The binder covered a stretch of helix and loop on a haloacid dehalogenase from Actinomycetaceae, a surface where small nonpolar side chains lay among charged groups and exposed backbone. The binder, an 88-residue miniprotein, faced it with a β-sheet. Every structure and binding outcome described here was computed, and none was measured.

Target sequence: MSGGRTLRPALFDVDGTLVDSMDAVAETFDRIMREEAGIVHPREYYRRFVGPPLPESFAELGVDPGYFVGAYRRLYSARELELGLFDGIEAMLERLHEAGVPMAIATSKRTEAAVALVERLGIARRFVAVCGADESRGRTAKHWIVGDALEALEAAGVDASNAVMVGDRKYDVDGAAAHGLPTVLVRWGAAPEEEYALAWRTAETPGQLADLLICGVS

Starting binder: MSKDKNKNRLIQFVVELEDGEKFEPGFRRKVGKVKLSYQPGEDRLVIYILDSEDLDEDEIIDLIREVLKEHYGTDDFTIKKVREVELQ

Modelled complex:
């Protein structure tokens, strides 16, 4: 008889998945590296830094993370106020809500910044919990944050044993895999092409993603 | 030297599937302190190992074969390590 699997609850990354922040992130890196380090890369190069924690990104760029993270955040704060959702995300979240799919956020963005962003964008009500990095406790790697989201869902009475991660980068895959969860990578995000082979599934559009999460797989 | 002892390793393996084979969408198995999850793709099964036992690669492959045999009735699959990630 029916052996379909439910794919719920759903855990979402923010930057590059729900929020169209890739240009803002790339521009901010480009400006900081040009102005503070005299280093020039094509703007598109910096899209690779949508997803990983800022200190690791600046270390990879060969500069002092202590200075550069602060400079980045100061410059980025104005751009963050202008960020919007990708086309189709609001409709997708509504469809998932109406279908009874519980949702939570698991993001490498600092928790307080993630909360402020989703509240400003009017989507906070869709999520049981908004979980991000806790730098004061050193809990910044995605697997910690996914764990926090699962714990929050269970505390709210949601059975998270069939949870699925939705993200756009390998960090989402790895964070979810540490908890035995599959990941859907969205193709509208920041991932280099080779990262898609790491995912359980990919989605071309928010509509397809909603279809997958609502209808499940057989 | 304790290079073989990494309790925070995530190791990815791929199992190649024969034509027409299907695996159920993701399930999880714990063997001792080692966790496995199976995440089928179109033509392969992706297996993640969260290693807290400091097993070497051959031991992990043997564990994967045991689990596959128990779950699918056979362990006659090609199993390849794809990558290893230290979790922070």
């Amino acid at each position: 008889m029916s052996g379909g699997r439910t794919l719920r609850p759903a855990l979402f990354d923010v930057d590059g998945t729900l929020v169209d922040s890739m240009d803002a992130v790339a521009e901010t890196f480009d400006r900081i590296m040009r102005e503070e380090a005299g280093i020039v890369h094509p703007r598109e190069y910096y899209r690779r830094f949508v997803g990983p924690p800022l200190p690791e990104s600046f270390a990879e760029l060969g500069v002092d993370p202590g200075y550069f993270v602060g400079a980045y955040r100061r410059l980025y704060s104005a751009r963050e106020l202008e960020l919007g959702l990708f086309d189709g995300i609001e409709a997708m979240l509504e469809r998932l809500h109406e279908a009874g799919v519980p949702m939570a956020i698991a993001t490498s963005k600092r928790t307080e910044a993630a909360v402020a962003l989703v509240e400003r964008l009017g989507i906070a009500r869709r999520f049981v919990a908004v979980c991000g990095a806790d730098e004061s406790r050193g809990r910044t790697a995605k697997h910690w944050i996914v764990g926090d989201a699962l714990e929050a869902l269970e505390a709210a009475g949601v059975d998270a044993s069939n949870a699925v991660m939705v993200g756009d980068r390998k960090y989402d895959v790895d964070g979810a895999a540490a908890h035995g969860l599959p990941t859907v990578l969205v193709r509208w995000g920041a991932a280099p092409e080779e990262e898609y082979a790491l995912a359980w599934r990919t989605a071309e559009t928010p509509g397809q993603l909603a279809d997958l999460l609502i209808c499940g797989v057989s | 030297m304790s290079k073989d002892k990494n309790k925070n390793r995530l190791i990815q393996f791929v199992v190649e599937l024969e034509d027409g084979e299907k695996f159920e969408p993701g399930f999880r198995r714990k063997v001792g302190k080692v966790k496995l999850s199976y995440q089928p793709g179109e033509d392969r099964l992706v297996i993640y190992i969260l290693d807290s036992e400091d097993l070497d690669e051959d031991e992990i492959i043997d564990l994967i074969r045991e689990v596959l045999k128990e779950h699918y009735g056979t362990d006659d699959f090609t199993i390849k390590k794809v990558r290893e990630v230290e979790l922070q």

On one side of the site, the binder's Leu10, Tyr48 and Arg83 met the target helix bearing Val173, Asp174 and Ala177, while its tail reached the target's His143 and Trp144. On the other, its third and fourth strands met the target's Gly180, Pro182 and residues 197 to 200. All mutations were made in the binder.

## Trial 1: Positions 37 and 87

Serine 37 to glycine with leucine 87 to lysine left predicted affinity greatly diminished versus the starting design. Ser37, in the third strand, had rested against the target's Gly180, and Leu87, in the tail, against its His143. The variant could not be placed reliably on the target. Glycine may have loosened the strand, or lysine may have brought charge to a contact better served by hydrocarbon.

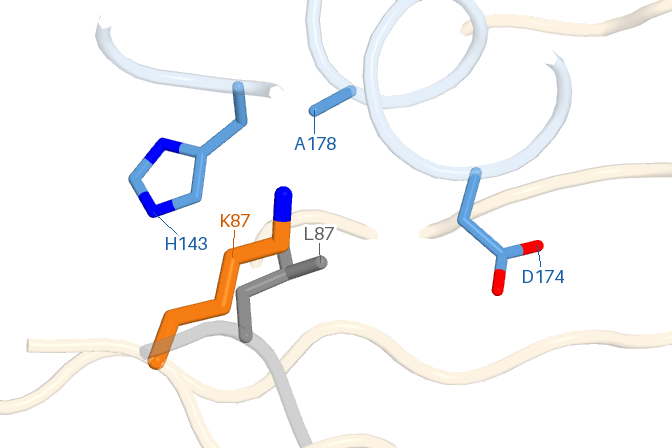
Leucine 87 to lysine near the target's His143, Asp174 and Ala178, with the old side chain gray, the new one orange and target residues blue. In every panel, a dashed line is a polar contact in that particular model; only those that persist from model to model count as bonds in the text.

## Trial 2: Positions 37 and 41

In this binder, serine 37 to tyrosine with glycine 41 to valine did not appreciably alter predicted binding. Tyr37 kept the contact with the target's Gly180, and Val41 reached its Ala199 and Trp200, where glycine had made no lasting contact. However, the binder's Arg28 lost its hold on the target's Ser161 and Gly180. Gain and loss may have cancelled, and the starting design stayed in place.

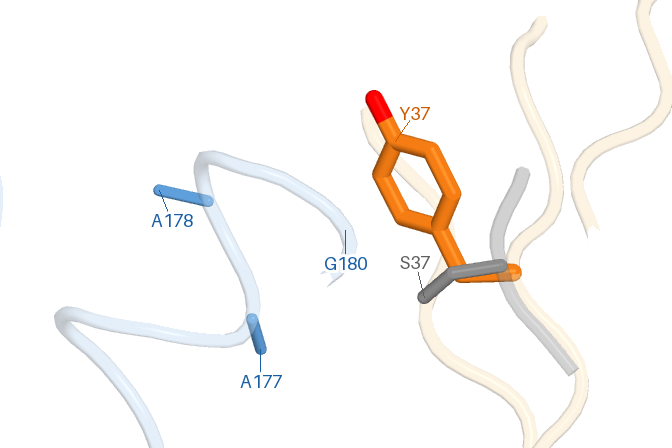
Serine 37 to tyrosine beside the target's Ala177, Ala178 and Gly180.

## Trial 3: Positions 9 and 41

With arginine 9 to lysine and glycine 41 to alanine, predicted affinity rose sharply. Position 9, in the first strand, had no persistent target contact in either form. Ala41 now lay against the target's Trp200, and the binder's Arg44 gained a hydrogen bond to the backbone of the target's Ala199. A methyl group adds nonpolar surface and restrains a flexible backbone, which makes alanine a plausible contributor, though it was not tested alone. Both mutations were carried forward.

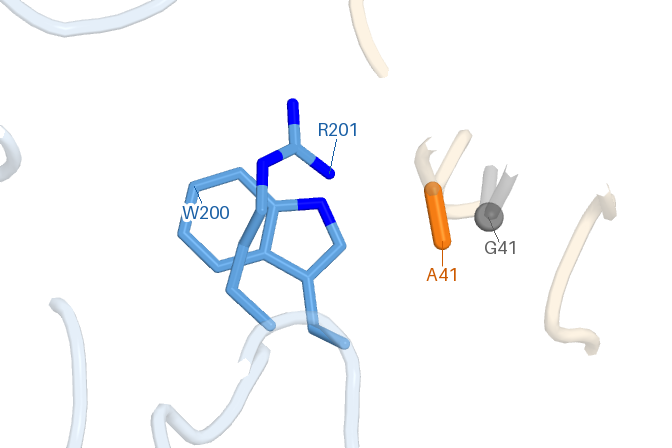
Glycine 41 to alanine near the target's Trp200 and Arg201.

## Trial 4: Positions 48 and 87

Tyrosine 48 to valine with leucine 87 to alanine left predicted affinity far below that of the best design so far. Tyr48, in the fourth strand, had covered the target's Ala177, while Leu87 had touched its His143 and Ala178. No dependable binding arrangement emerged. Both replacements were nonpolar but shorter, and may have failed to span the gap to the target's small alanines.

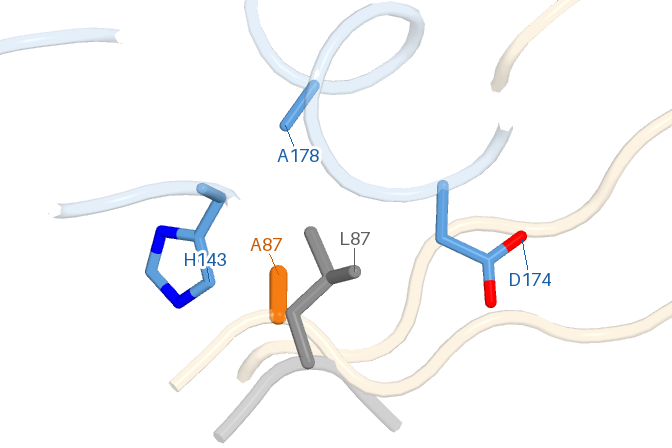
Leucine 87 to alanine, overlaid on the earlier pose, with the target's His143, Asp174 and Ala178.

## Trial 5: Positions 39 and 44

In this binder, glutamine 39 to arginine with arginine 44 to phenylalanine strongly reduced predicted binding. Gln39 had hydrogen-bonded to the backbone of the target's Gly180 and leaned on its Pro182. Arg44 had bonded to the target backbone at Ala197 and Ala199. The variant's position was uncertain. A phenylalanine side chain cannot donate those hydrogen bonds, although the longer, charged Arg39 could also have been responsible.

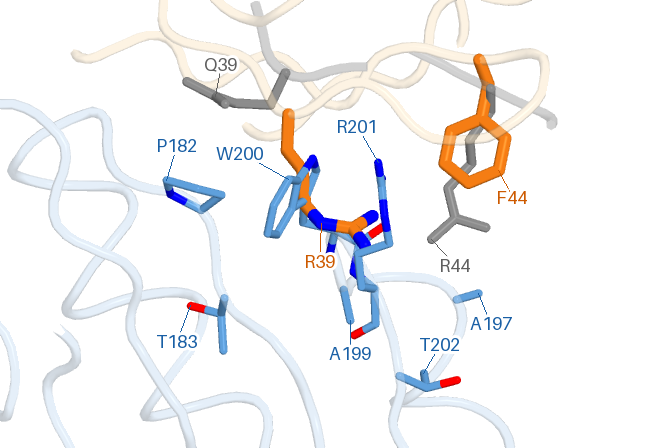
Glutamine 39 to arginine and arginine 44 to phenylalanine, overlaid on the earlier pose, near the target's Pro182, Ala197, Ala199 and Trp200.

## Trial 6: Positions 39 and 46

With glutamine 39 to glutamate and valine 46 to alanine, predicted affinity fell steeply. Glu39 stayed against the target's Pro182 and formed a salt bridge with its Arg5, but lost the hydrogen bond to Gly180, consistent with a carboxylate having no hydrogen to donate. Ala46, in the fourth strand, gave up valine's glancing contact with the target's Leu198 and Ala199. The new charge pair evidently did not make up for what was lost.

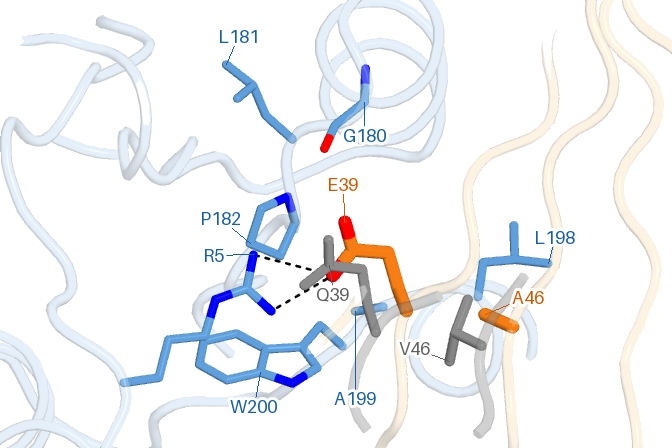
Glutamine 39 to glutamate and valine 46 to alanine among the target's Arg5, Gly180, Pro182, Leu198 and Ala199.

## Trial 7: Position 83

Predicted affinity after arginine 83 to valine was much diminished. From the fifth strand, Arg83 had formed a salt bridge with the target's Asp174 and lain against its Leu198. With valine, no credible complex was obtained. This single mutation showed that the position mattered, probably because arginine supplied both a positive charge and a long side chain to reach across the interface.

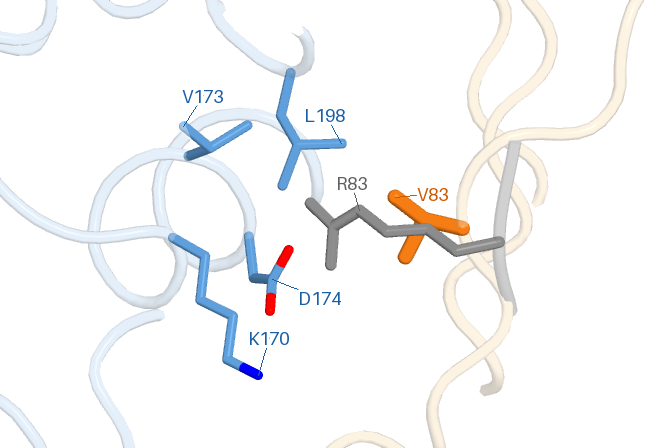
Arginine 83 to valine, overlaid on the earlier pose, with the target's Lys170, Asp174 and Leu198.

## Trial 8: Positions 39 and 40

In this binder, glutamine 39 to histidine with proline 40 to valine boosted predicted binding. His39 preserved the hydrogen bond to the target's Gly180 and the contact with Pro182, and also reached Leu181 and Trp200. Val40 retained the backbone hydrogen bond to the target's Trp200. Elsewhere, the binder's Ser37 lost a hydrogen bond to Gly180, and its Arg83 came up against the target's like-charged Lys170.

Histidine combines a hydrogen-bond donor with a flat ring, apparently a good match for this partly nonpolar spot, while valine generally suits a strand better than proline does. Their contributions were not separated, and both joined the best design so far.

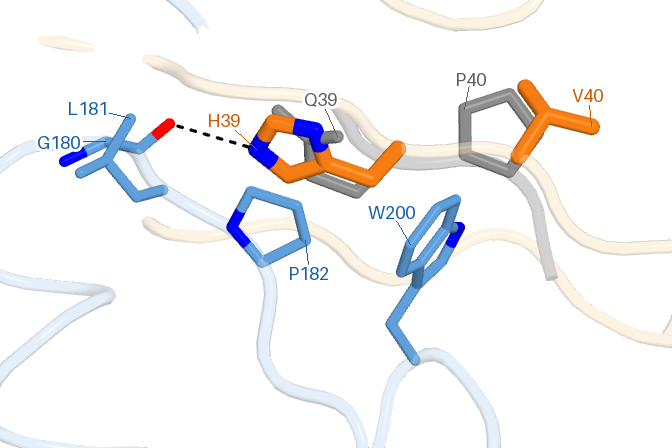
Glutamine 39 to histidine and proline 40 to valine beside the target's Gly180, Leu181, Pro182 and Trp200.

## Trial 9: Position 85

With valine 85 to tyrosine, predicted affinity dropped a long way. Val85, in the fifth strand, had sat against the target's Asp174, and the variant found no well-defined place on the target. The large ring probably crowded a space sized for valine, perhaps disturbing the binder's nearby Arg83 as well.

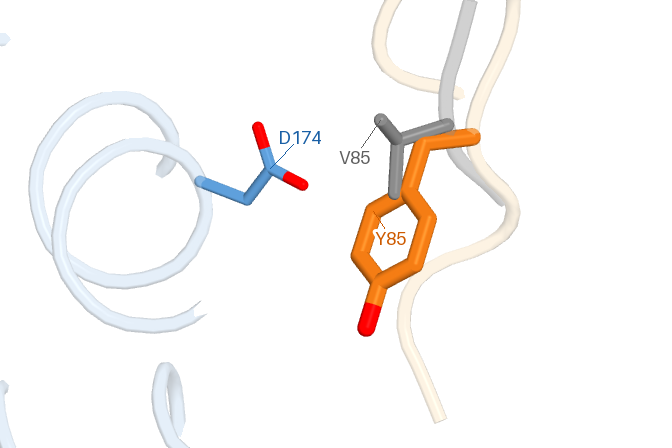
Valine 85 to tyrosine next to the target's Asp174.

## Trial 10: Positions 87 and 88

Leucine 87 to asparagine with glutamine 88 to glycine left predicted affinity severely diminished. Leu87 had bridged the target's His143 and Ala178, and the backbone of Gln88 had hydrogen-bonded to its Trp144. The modelled complex became unreliable. Asparagine offered less nonpolar surface, and glycine, though still capable of a backbone bond, may have made the tail too mobile.

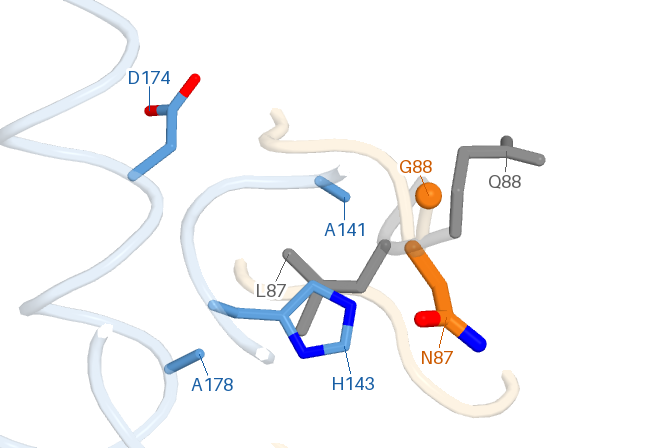
Leucine 87 to asparagine and glutamine 88 to glycine, overlaid on the earlier pose, near the target's Ala141, His143 and Ala178.

## Trial 11: Positions 12 and 41

In this binder, glutamine 12 to asparagine with alanine 41 to valine greatly reduced predicted binding. Gln12, in the first strand, had hydrogen-bonded to the target's Asp174, whereas the shorter Asn12 only grazed its Leu198. Val41 still touched the target's Trp200, but the binder's His39 lost its contacts with Gly180, Leu181 and Pro182. Valine had been tolerated at position 41 in trial 2, so the cause may have been the shortened amide, or a poor fit between valine and its new neighbours.

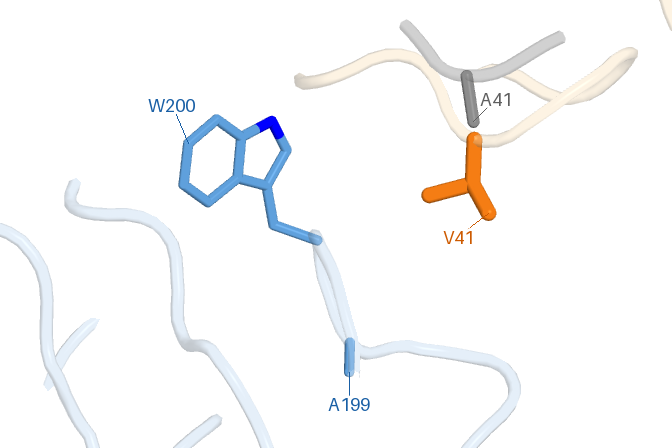
Alanine 41 to valine near the target's Ala199 and Trp200, with the old binder overlaid on the new pose.

## Trial 12: Positions 10 and 37

With leucine 10 to tryptophan and serine 37 to lysine, predicted affinity fell markedly. Leu10, in the first strand, had fitted against the target's Asp174 and Ala177, and Ser37 against its Gly180. The variant's placement could not be trusted. Position 37 had accepted tyrosine in trial 2, so bulk at position 10 or charge at position 37 seemed likelier causes than size at position 37.

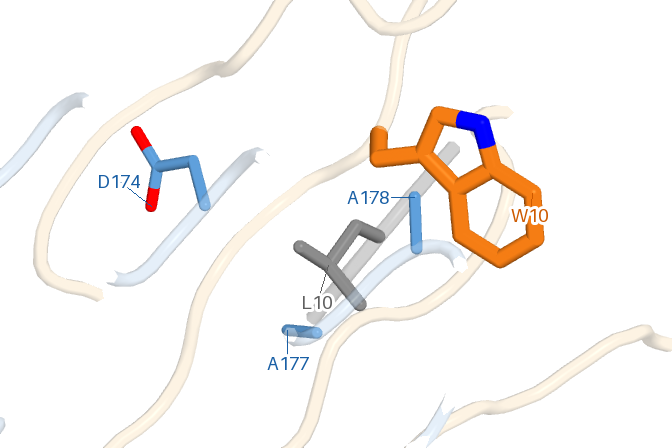
Leucine 10 to tryptophan facing the target's Asp174, Ala177 and Ala178.

## Trial 13: Positions 44 and 87

Predicted affinity after arginine 44 to leucine and leucine 87 to phenylalanine was far below that of the best design so far, and no convincing complex formed in the model. Leucine could not reproduce the hydrogen bonds from Arg44 to the target's Ala197 and Ala199. Phenylalanine stayed nonpolar but may have been too broad for leucine's place by the target's His143 and Ala178. As in trial 5, a second mutation obscured the cost of losing Arg44.

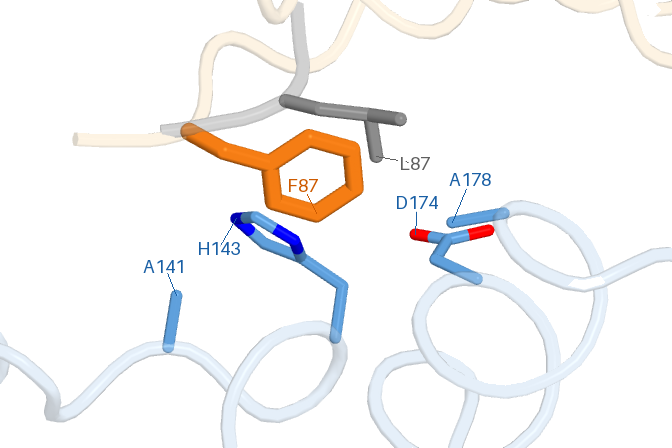
Leucine 87 to phenylalanine near the target's Ala141, His143, Asp174 and Ala178.

## Trial 14: Positions 50 and 83

In this binder, leucine 50 to methionine with arginine 83 to lysine reduced predicted binding substantially. Leu50, in the fourth strand, had just brushed the target's Ala178. Arg83 had paired with the target's Asp174 while touching its Lys170 and Leu198. The variant's binding mode was unresolved. Lysine kept the charge, so arginine's reach and flat, multiply bonding tip may have mattered too, unless methionine caused the loss.

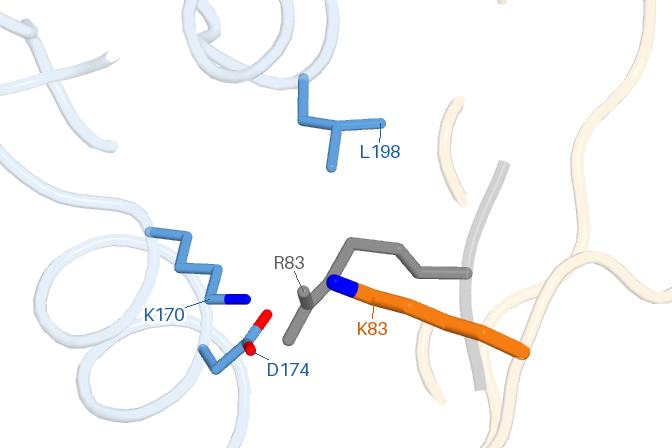
Arginine 83 to lysine among the target's Lys170, Asp174 and Leu198.

## Trial 15: Position 6

With asparagine 6 to aspartate, predicted affinity stayed about where it was, and the mutation was not kept. This loop position had no sustained target contact before or after. The binder's Ala41 lost touch with the target's Trp200, and its Arg83 drew away from the target's Lys170. These distant shifts had no obvious link to the mutation and little net effect.

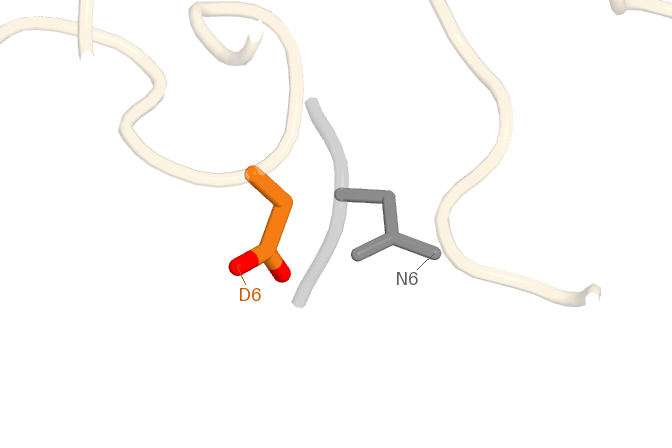
Asparagine 6 to aspartate, with the old binder overlaid on the new pose and no target residue close enough to draw.

## Trial 16: Position 48

Tyrosine 48 to phenylalanine left predicted affinity improved over the best design so far. Tyr48 had contacted the target's Ala177, and Phe48 met both Ala177 and Val173. Removing the hydroxyl probably let the ring settle on this nonpolar patch without burying a polar group. The contacts lost in trial 15 disappeared here too, so relief of the repulsion between the binder's Arg83 and the target's Lys170 was unlikely to explain the gain by itself. Phe48 was carried forward.

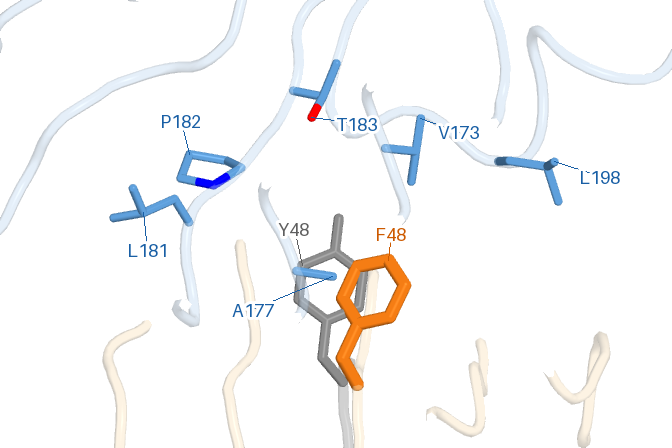
Tyrosine 48 to phenylalanine near the target's Val173, Ala177, Leu181 and Leu198.

## Trial 17: Positions 10 and 83

In this binder, leucine 10 to glutamate with arginine 83 to methionine sharply reduced predicted binding, and the variant could not be positioned with any certainty. Glutamate put a negative charge where leucine had touched the target's Asp174 and Ala177. Methionine might have preserved arginine's contact with the target's Leu198, but not its salt bridge to Asp174. Either change could have made that aspartate costly to cover.

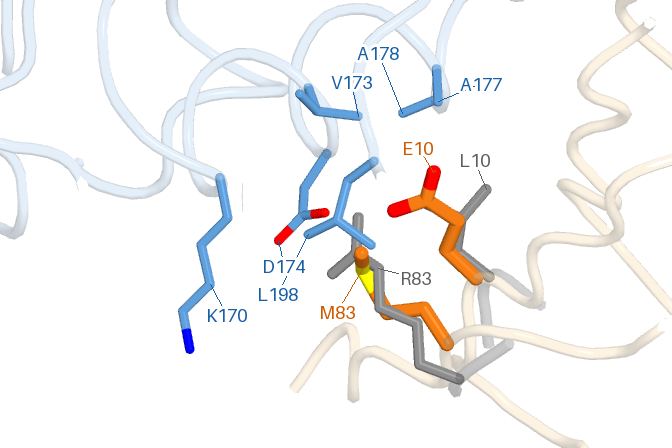
Leucine 10 to glutamate and arginine 83 to methionine, overlaid on the earlier pose, around the target's Asp174, Ala177 and Leu198.

## The resulting design

The best design overall came from trial 16 and carried Lys9, His39, Val40, Ala41 and Phe48. Its predicted binding was far better than that of the starting design, and its interface was modelled with confidence.

Final binder: MSKDKNKNKLIQFVVELEDGEKFEPGFRRKVGKVKLSYHVAEDRLVIFILDSEDLDEDEIIDLIREVLKEHYGTDDFTIKKVREVELQ

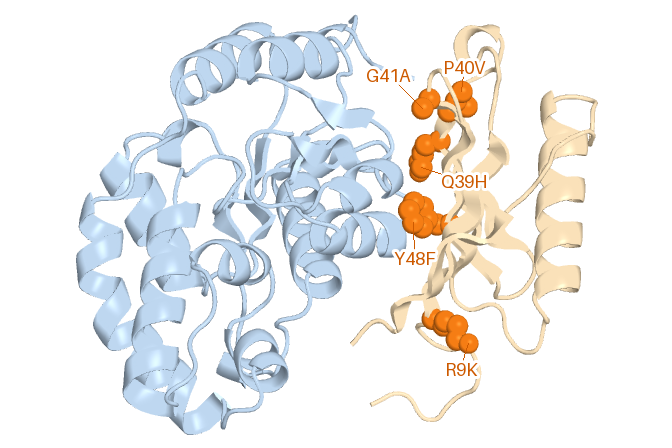
The final complex, with the target pale blue, the binder pale orange and the side chains that differ from the start as orange spheres.

## What the target favored

Along the target's central helix, the predictions favored arginine at binder position 83 to pair with Asp174, a compact valine beside it at 85, and phenylalanine at 48 over Val173 and Ala177. These preferences had the firmest support, since each position was tested with a single mutation. Leucines at binder positions 10 and 87 and glutamine at 12 also appeared worth keeping, though they were only changed alongside other residues.

Along the target's loops, the predictions favored side chains that could satisfy exposed backbone: histidine at binder position 39 for Gly180, with its ring against Leu181, Pro182 and Trp200, and arginine at 44 for Ala199. Valine at 40 kept a backbone bond to the target's Trp200. Alanine at 41 arrived with a large gain, although its own contact did not persist.

The predictions argued against shortening position 83 or removing its charge, and against a bulky ring at 85. Less directly, they disfavored charge at 39, a nonpolar residue at 44, a short side chain at 48, and changes in size or polarity at 10 and 87.